User: A glutamate on a helix, hydrogen bonded to the backbone of a nanobody loop, marks this site. The target is a resolvase/invertase-type recombinase catalytic domain-containing protein from Nocardia.

Target sequence: MTSPHPAARATSGVPDPYRADTRARPHRVKLPPLCYGYVRTDLIDTDRIGEFDEELALIARVQFGHELAGVFHEPPPQNCQLPPALVCLATECARAEANMILTPVGHLSGLAVARMSILDYLAAKTPAHVIEIRMTT

Starting nanobody: QVQLVETGGGLVQPGGSLRLSCTASGFTSSSRPYTWYRQAPGKQRELVAVIGSLFGYINYTDSVRGRFTISRDNTKNMVYLQMNSLKPEDTAVYYCNVNSGKSWGQGTQVTVSS

In silico complex, binder last:
């Protein structure tokens, strides 16, 4: 059913600081809050995927103090099912205990599955809060 | 591949104003975020202001908010930093960056001194 897709990560690099420290880890283990992005490729010029990823990473870092660990790029959606990159996003957010998902306004809408159902699915499967970023007109 | 040239620095008195420019040259294929950084003597480079294009994102470090204004002209691939009410602690070399960590210009010196 679900296929593991390691290429769904556009950027990685969650730091693993403090591995060399054998002392008690609560004082030394301070990981940045993790964030993932979600971008639908059918709603953008695919030549501009890198630009979307870059500005999402900027927003995550500067406004929210989060590390954008990766962006899931949804291929054009197929009929009557959860989008496969969305499912991979949820799986990774659950595994990594991600705090936040960034997505452009509209990218969770207009699918066979209603936006509120997608939000319920992400809330049930992940600890992450969804933040929708309005694009300029 | 993209080269950045910062201009507009100089010596000003406290309370004065300067307008910095970041000119991109070479090939440009996209509307990319720009960031202004500054580096004071003996200090690490710090973020000053950011401007995006696709989301219209703008933000500032707290110490310059309300005094500095970042803007861009996409048709010329130029980014500006209007700096008002300058203080001695704004003294630094100012850099712009199109692609974080990879595309640095030479910077432009801003000195705020009586």
């Amino acid at each position: 059913m679900t296929s593991p897709h390691p290429a769904a990560r556009a950027t990685s690099g969650v730091p693993d600081p403090y591995r060399a420290d054998t002392r008690a880890r609560p004082h030394r283990v301070k990981l940045p809050p993790l964030c993932y992005g979600y971008v639908r490729t059918d709603l953008i010029d695919t030549d501009r995927i890198g630009e979307f990823d870059e500005e999402l990473a900027l927003i995550a870092r500067v406004q929210f103090g989060h590390e954008l660990a990766g962006v899931f790029h949804e291929p054009p959606p197929q009929n009557c099912q959860l989008p496969p990159a969305l499912v991979c996003l949820a799986t990774e957010c659950a595994r990594a205990e991600a705090n936040m998902i960034l997505t452009p306004v509209g990218h969770l809408s207009g699918l066979a599955v209603a936006r509120m159902s997608i939000l319920d699915y992400l809330a049930a499967k992940t600890p992450a809060h969804v933040i929708e970023i309005r694009m300029t007109t | 591949q993209v080269q950045l040239v910062e201009t507009g620095g100089g010596l000003v008195q406290p309370g004065g104003s300067l307008r910095l420019s970041c000119t991109a040259s070479g090939f440009t294929s996209s509307s990319r975020p720009y960031t202004w950084y500054r580096q004071a003597p003996g200090k690490q480079r710090e973020l000053v202001a950011v401007i995006g294009s696709l989301f219209g994102y703008i933000n500032y470090t707290d110490s310059v908010r309300g005094r500095f204004t970042i803007s861009r002209d996409n048709t010329k691939n130029m980014v500006y930093l209007q700096m008002n009410s300058l203080k001695p602690e704004d003294t630094a070399v100012y850099y712009c960056n199109v692609n974080s960590g990879k595309s640095w210009g030479q910077g432009t010196q801003v000195t705020v001194s009586s």

How do they meet?

Advisor: All structures and binding effects here are predictions, with nothing measured. Numbering is sequential along each chain, not by an antibody scheme. That glutamate, target E55, holds the CDR2 backbone at binder S53, L54 and F55, while CDR1 lies against the same helix.

User: The first variant carries the binder mutations S30->D + L54->D + F55->N + Y57->L. What happens?

Advisor: Binder S30 has no stable contact. L54 touches target R48, E51 and F52; F55 nestles among target F52, E55, L56, I59, P104, I133 and M135; and Y57 lies on target I59, V62 and Q63. The set is expected to hurt greatly, leaving no reliable pose. Lost hydrophobic packing is a likely cause.

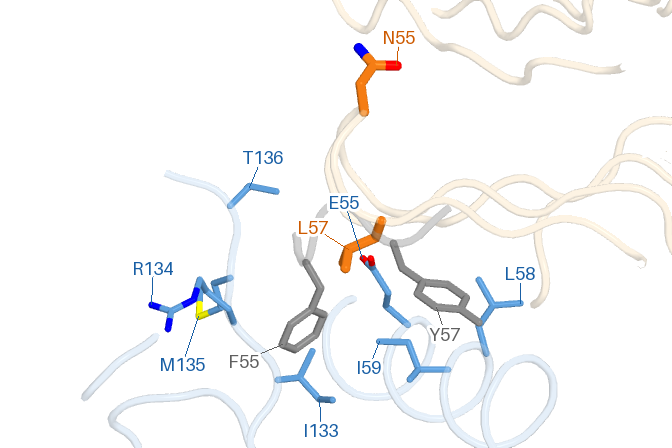
F55->N + Y57->L laid onto the earlier pose near target E55, I59 and I133, with old side chains gray, new ones orange and target residues blue. Dashes in these pictures mark polar contacts in a single prediction; the text follows the consensus of the predictions, so the two can differ.

User: And S30->Y + V50->M + L54->D + N59->A?

Advisor: Besides the positions just described, binder V50 touches target L58 and V62, and binder N59 touches that same valine. Predicted binding is about unchanged. The pose shifts: binder D54 forms a salt bridge with target R48, while binder R32 loses one with target E54. Gains and losses may cancel.

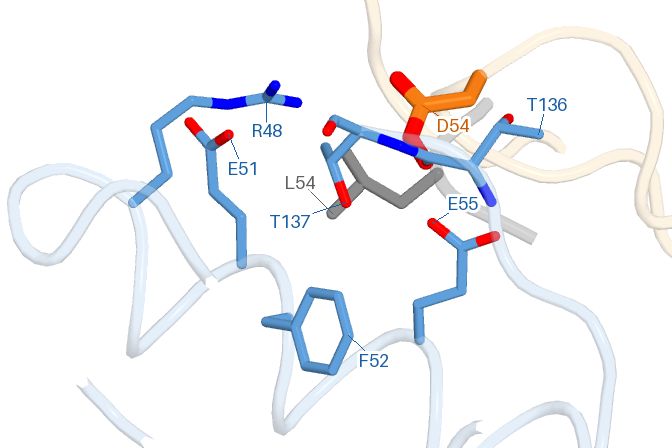
L54->D near target R48, E51 and F52.

User: What about S29->P + S53->K + F55->V + Y57->G?

Advisor: Binder S29 grazes target E51, S53 bonds through its backbone to target E55, and F55 and Y57 cover the hydrophobic patch. These mutations are expected to hurt badly. No dependable pose emerges, perhaps because both aromatic rings are gone.

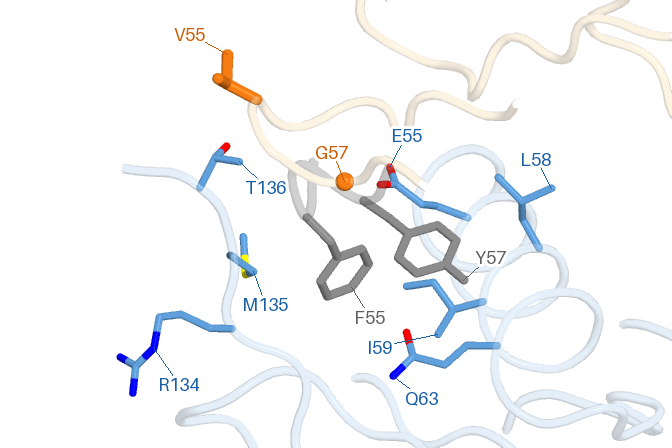
F55->V + Y57->G laid onto the earlier pose near target I59, Q63 and M135.

User: What does F55->V do alone?

Advisor: Binder F55 fills the pocket between the target helix and P104, I133 and M135. This single mutation is expected to hurt severely, with no convincing pose. Valine is hydrophobic too, but probably too short to fill the space.

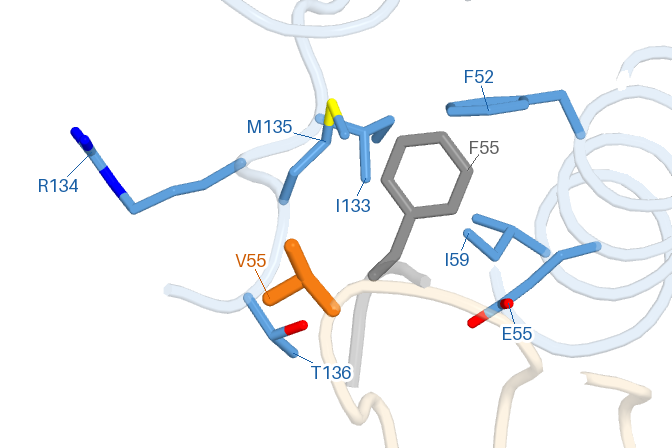
F55->V laid onto the earlier pose near target F52, I59 and I133.

User: How does L54->A fare?

Advisor: Binder L54 rests against target R48, E51 and F52. Trimming it is expected to help, and this variant becomes the parent sequence, on which further mutations build. Alanine keeps the backbone bond to target E55 and touches E51, F52 and E55. A methyl group may suit this charged rim better than a bulky hydrocarbon.

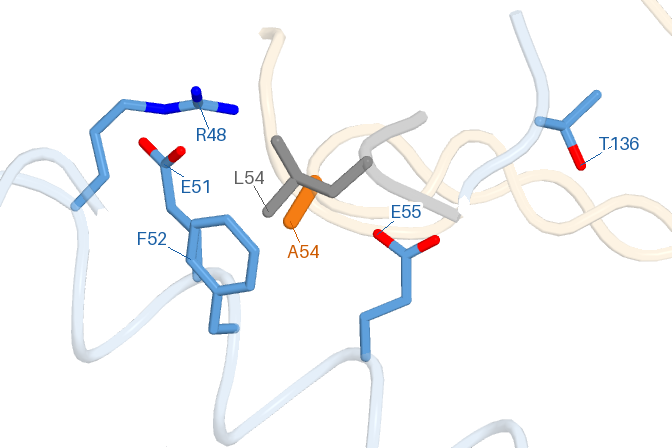
L54->A near target E51, F52 and E55.

User: And G56->E?

Advisor: The backbone of binder G56 bonds to target E55 and T136. Glutamate is expected to help greatly and joins the parent sequence. It lies against target R134 and T136 and pairs backbone to backbone with R134, while binder A54 pairs likewise with target T136. The gain plausibly comes from securing the target's C-terminal tail.

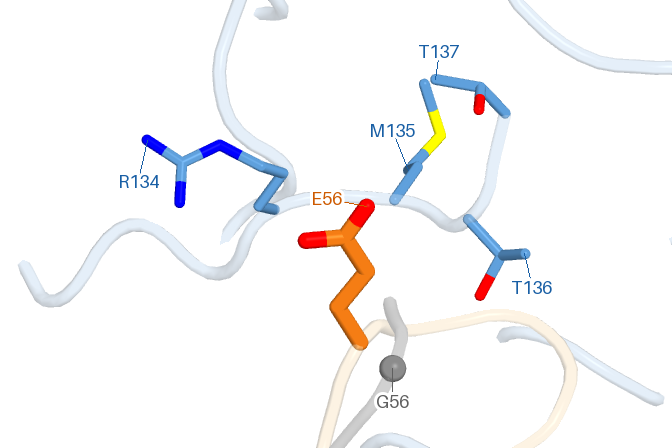
G56->E near target R134 and T136, with the old binder laid onto the new pose.

User: What about A54->N?

Advisor: Binder A54 now touches target F52 and bonds through its backbone to target E55 and T136. Asparagine is expected to hurt sharply, and no trustworthy pose remains. Similarly sized aspartate is tolerated in the earlier, shifted variant, so any crowding may be specific to this arrangement beside the tail.

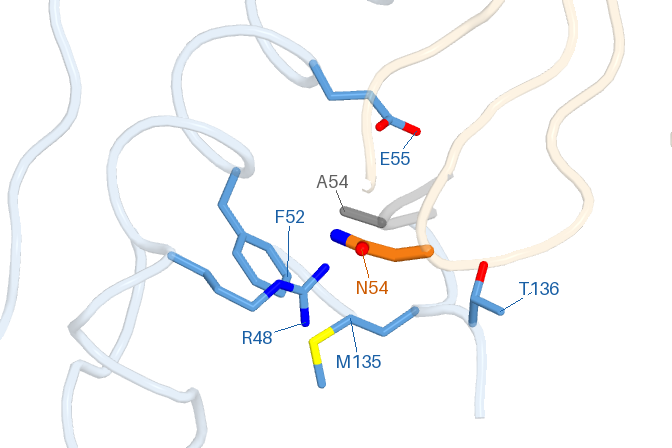
A54->N laid onto the earlier pose near target F52, E55 and T136.

User: And S53->A?

Advisor: Binder S53 uses its backbone to reach target E55 and T136. Little change is expected, and the parent sequence stands. Alanine keeps those bonds, suggesting the hydroxyl is dispensable.

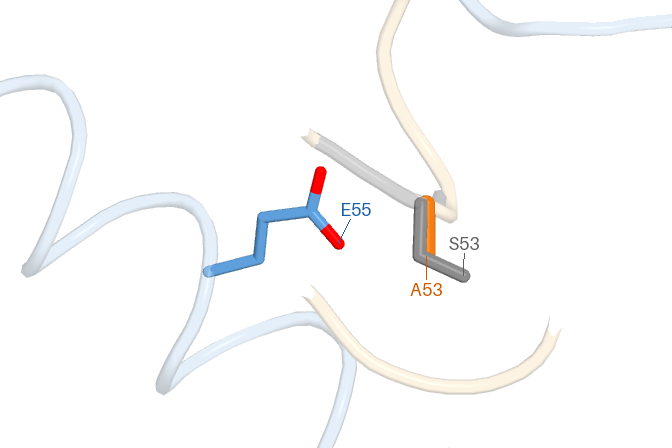
S53->A beside target E55.

User: What comes of S31->T + P33->A + S53->A + Y57->F?

Advisor: Binder S31 has no lasting contact, P33 touches target E55 and L58, S53 makes those backbone bonds, and Y57 lies on target I59 and Q63. Together the mutations are expected to help, and all enter the parent sequence. Binder T31 hydrogen bonds to target R48 and E51, F57 adds target L58 and V62 to its packing, and binder N99 engages target E54 and L58. Either polar contacts or packing could explain the gain, and no mutation can be credited alone.

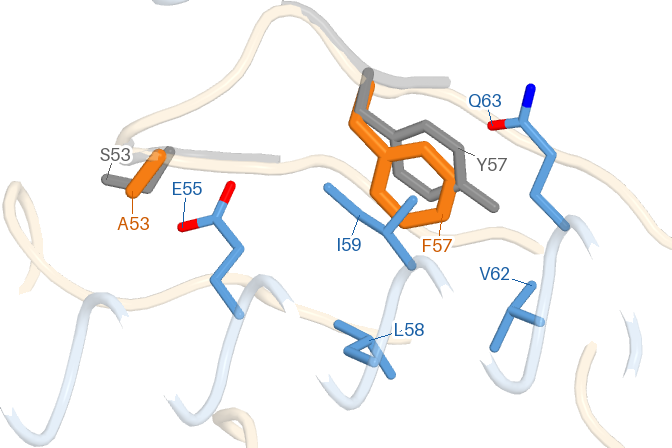
Y57->F + S53->A near target E55, L58, I59 and V62.

User: What does E56->R do?

Advisor: In this parent sequence, binder E56 has a salt bridge to target R134 as well as the backbone pairing. Reversing the charge is expected to make little difference, so glutamate stays. Arginine retains the pairing and bonds to the backbone of target M135. Lying along the tail apparently matters more than charge.

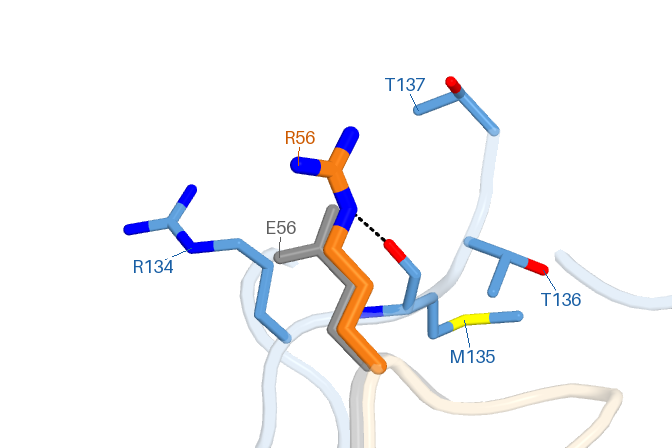
E56->R near target R134, M135 and T136.

User: And F57->L?

Advisor: Binder F57 covers target L58, I59, V62 and Q63. Leucine is expected neither to help nor to hurt, and is not kept. It reaches all of these but V62, so an aromatic ring seems optional here.

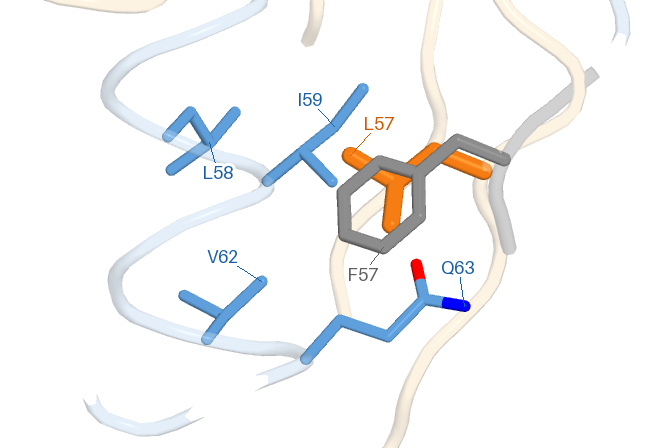
F57->L near target L58, I59, V62 and Q63.

User: How about F57->D?

Advisor: The same ring, on the same largely nonpolar helix face, gives way to a carboxylate. That is expected to hurt greatly, with no credible pose. Burying a charge against leucine and isoleucine is probably costly.

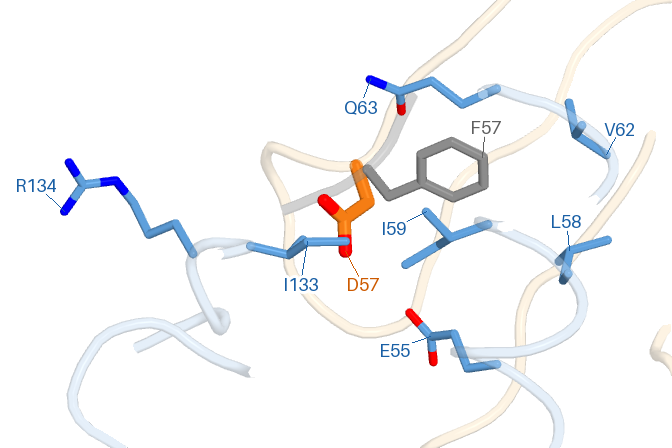
F57->D laid onto the earlier pose near target L58, I59 and V62.

User: What happens with G52->N?

Advisor: Binder G52 only brushes target E55. The mutation is expected to hurt severely, and the complex has no reliable pose. Contacts alone do not explain this; the loop may need glycine's small size or backbone freedom.

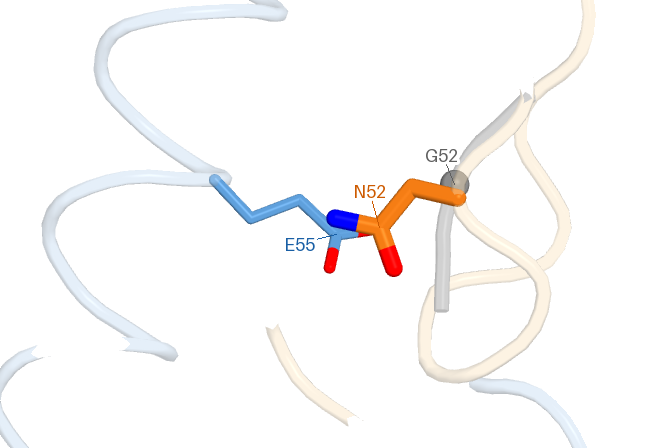
G52->N laid onto the earlier pose beside target E55.

User: And S100->R?

Advisor: Binder S100, in CDR3, hydrogen bonds to target E54. Predicted binding holds about level, and serine stays. Arginine rests against that glutamate instead, perhaps trading one modest contact for another.

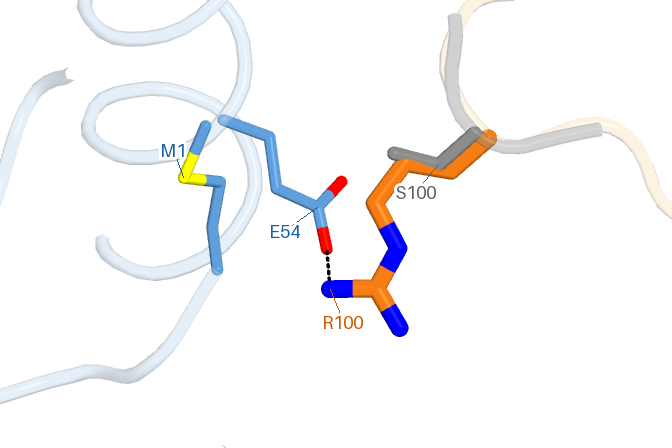
S100->R near target M1 and E54.

User: What about T31->N + R32->F + A33->G + N99->D?

Advisor: Binder T31 bonds to target R48 and E51, R32 touches target E51, A33 touches target E55, and N99 bonds to the backbone of target E54. The combination is expected to hurt badly. Binder N31 and F32 still touch the target, but the hydrogen bonds from positions 31 and 99 vanish and G33 hardly makes contact. Those losses, or an added negative charge near an acidic helix, may be responsible.

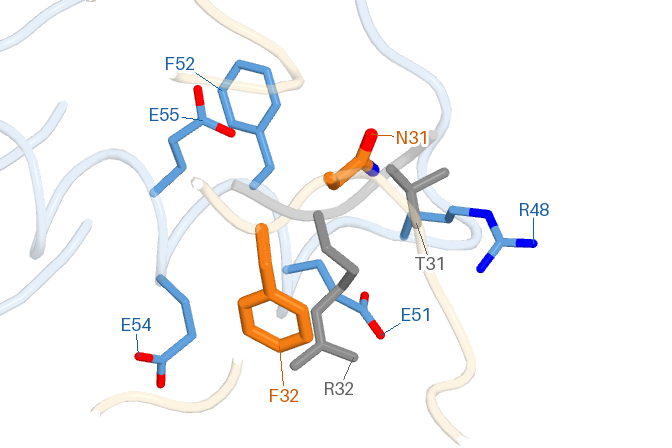
T31->N + R32->F near target R48 and E51.

User: How does A53->K + E56->H + F57->L + N59->L fare?

Advisor: Binder A53 bonds to target E55 and T136, E56 pairs with target R134, and F57 and N59 lie on the helix. This variant is expected to hurt greatly. Both leucines touch the helix, but binder K53 loses the bond to target T136, H56 merely skims the tail, and CDR1 loses packing. Releasing the tail is a plausible cause, since F57->L alone is tolerated.

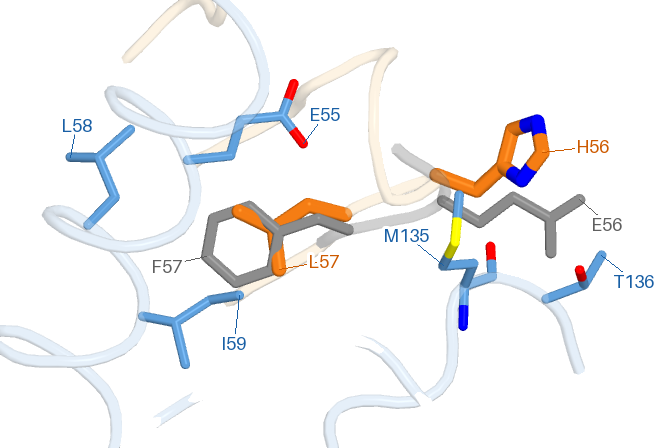
E56->H + F57->L near target E55, I59 and T136, with the old binder laid onto the new pose.

User: And F55->S + E56->A + F57->S + S100->D?

Advisor: Binder F55 fills the pocket, E56 follows the tail, F57 covers the helix and S100 bonds to target E54. Replacing them is expected to hurt heavily, leaving no dependable pose. Small polar serines probably cannot supply the hydrophobic packing.

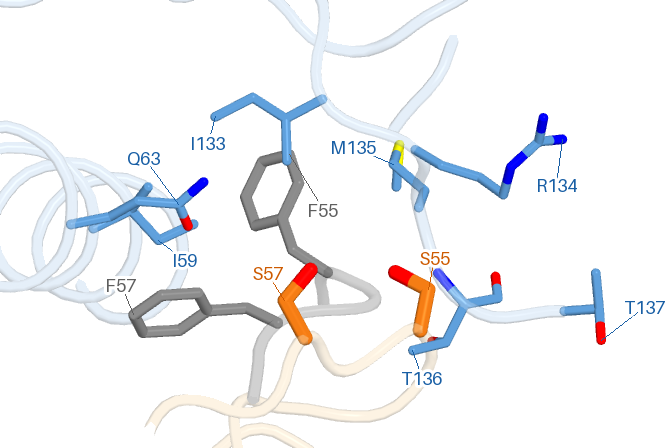
F55->S + F57->S laid onto the earlier pose near target I59, I133 and M135.

User: Which design comes out best overall?

Advisor: It carries S31->T + P33->A + S53->A + L54->A + G56->E + Y57->F. It is predicted to bind far better than the start, with a confidently modelled interface.

Final sequence: QVQLVETGGGLVQPGGSLRLSCTASGFTSSTRAYTWYRQAPGKQRELVAVIGAAFEFINYTDSVRGRFTISRDNTKNMVYLQMNSLKPEDTAVYYCNVNSGKSWGQGTQVTVSS

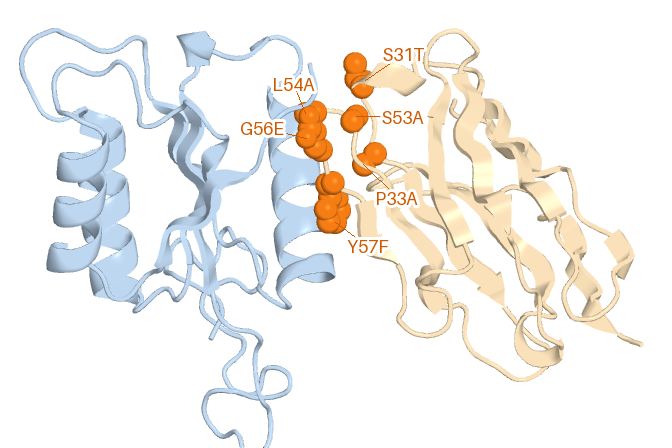
The whole final complex, with the target pale blue, the binder pale orange and side chains that differ from the start as orange spheres.

User: What does this target want from a binder?

Advisor: The predictions favor a CDR2 loop whose backbone bonds to target E55 and pairs with the tail at R134 and T136. On the binder, they favor phenylalanine at 55 for the pocket, a hydrophobic residue such as phenylalanine or leucine at 57, alanine at 54, glycine at 52, and a long side chain of either charge at 56. Binder T31 and N99 appear to add useful hydrogen bonds, though neither is varied alone.

They disfavor shrinking binder F55, placing aspartate at 57, putting asparagine at 52 or 54, and combinations that give up the hydrogen bonds to the target's tail or around its helix.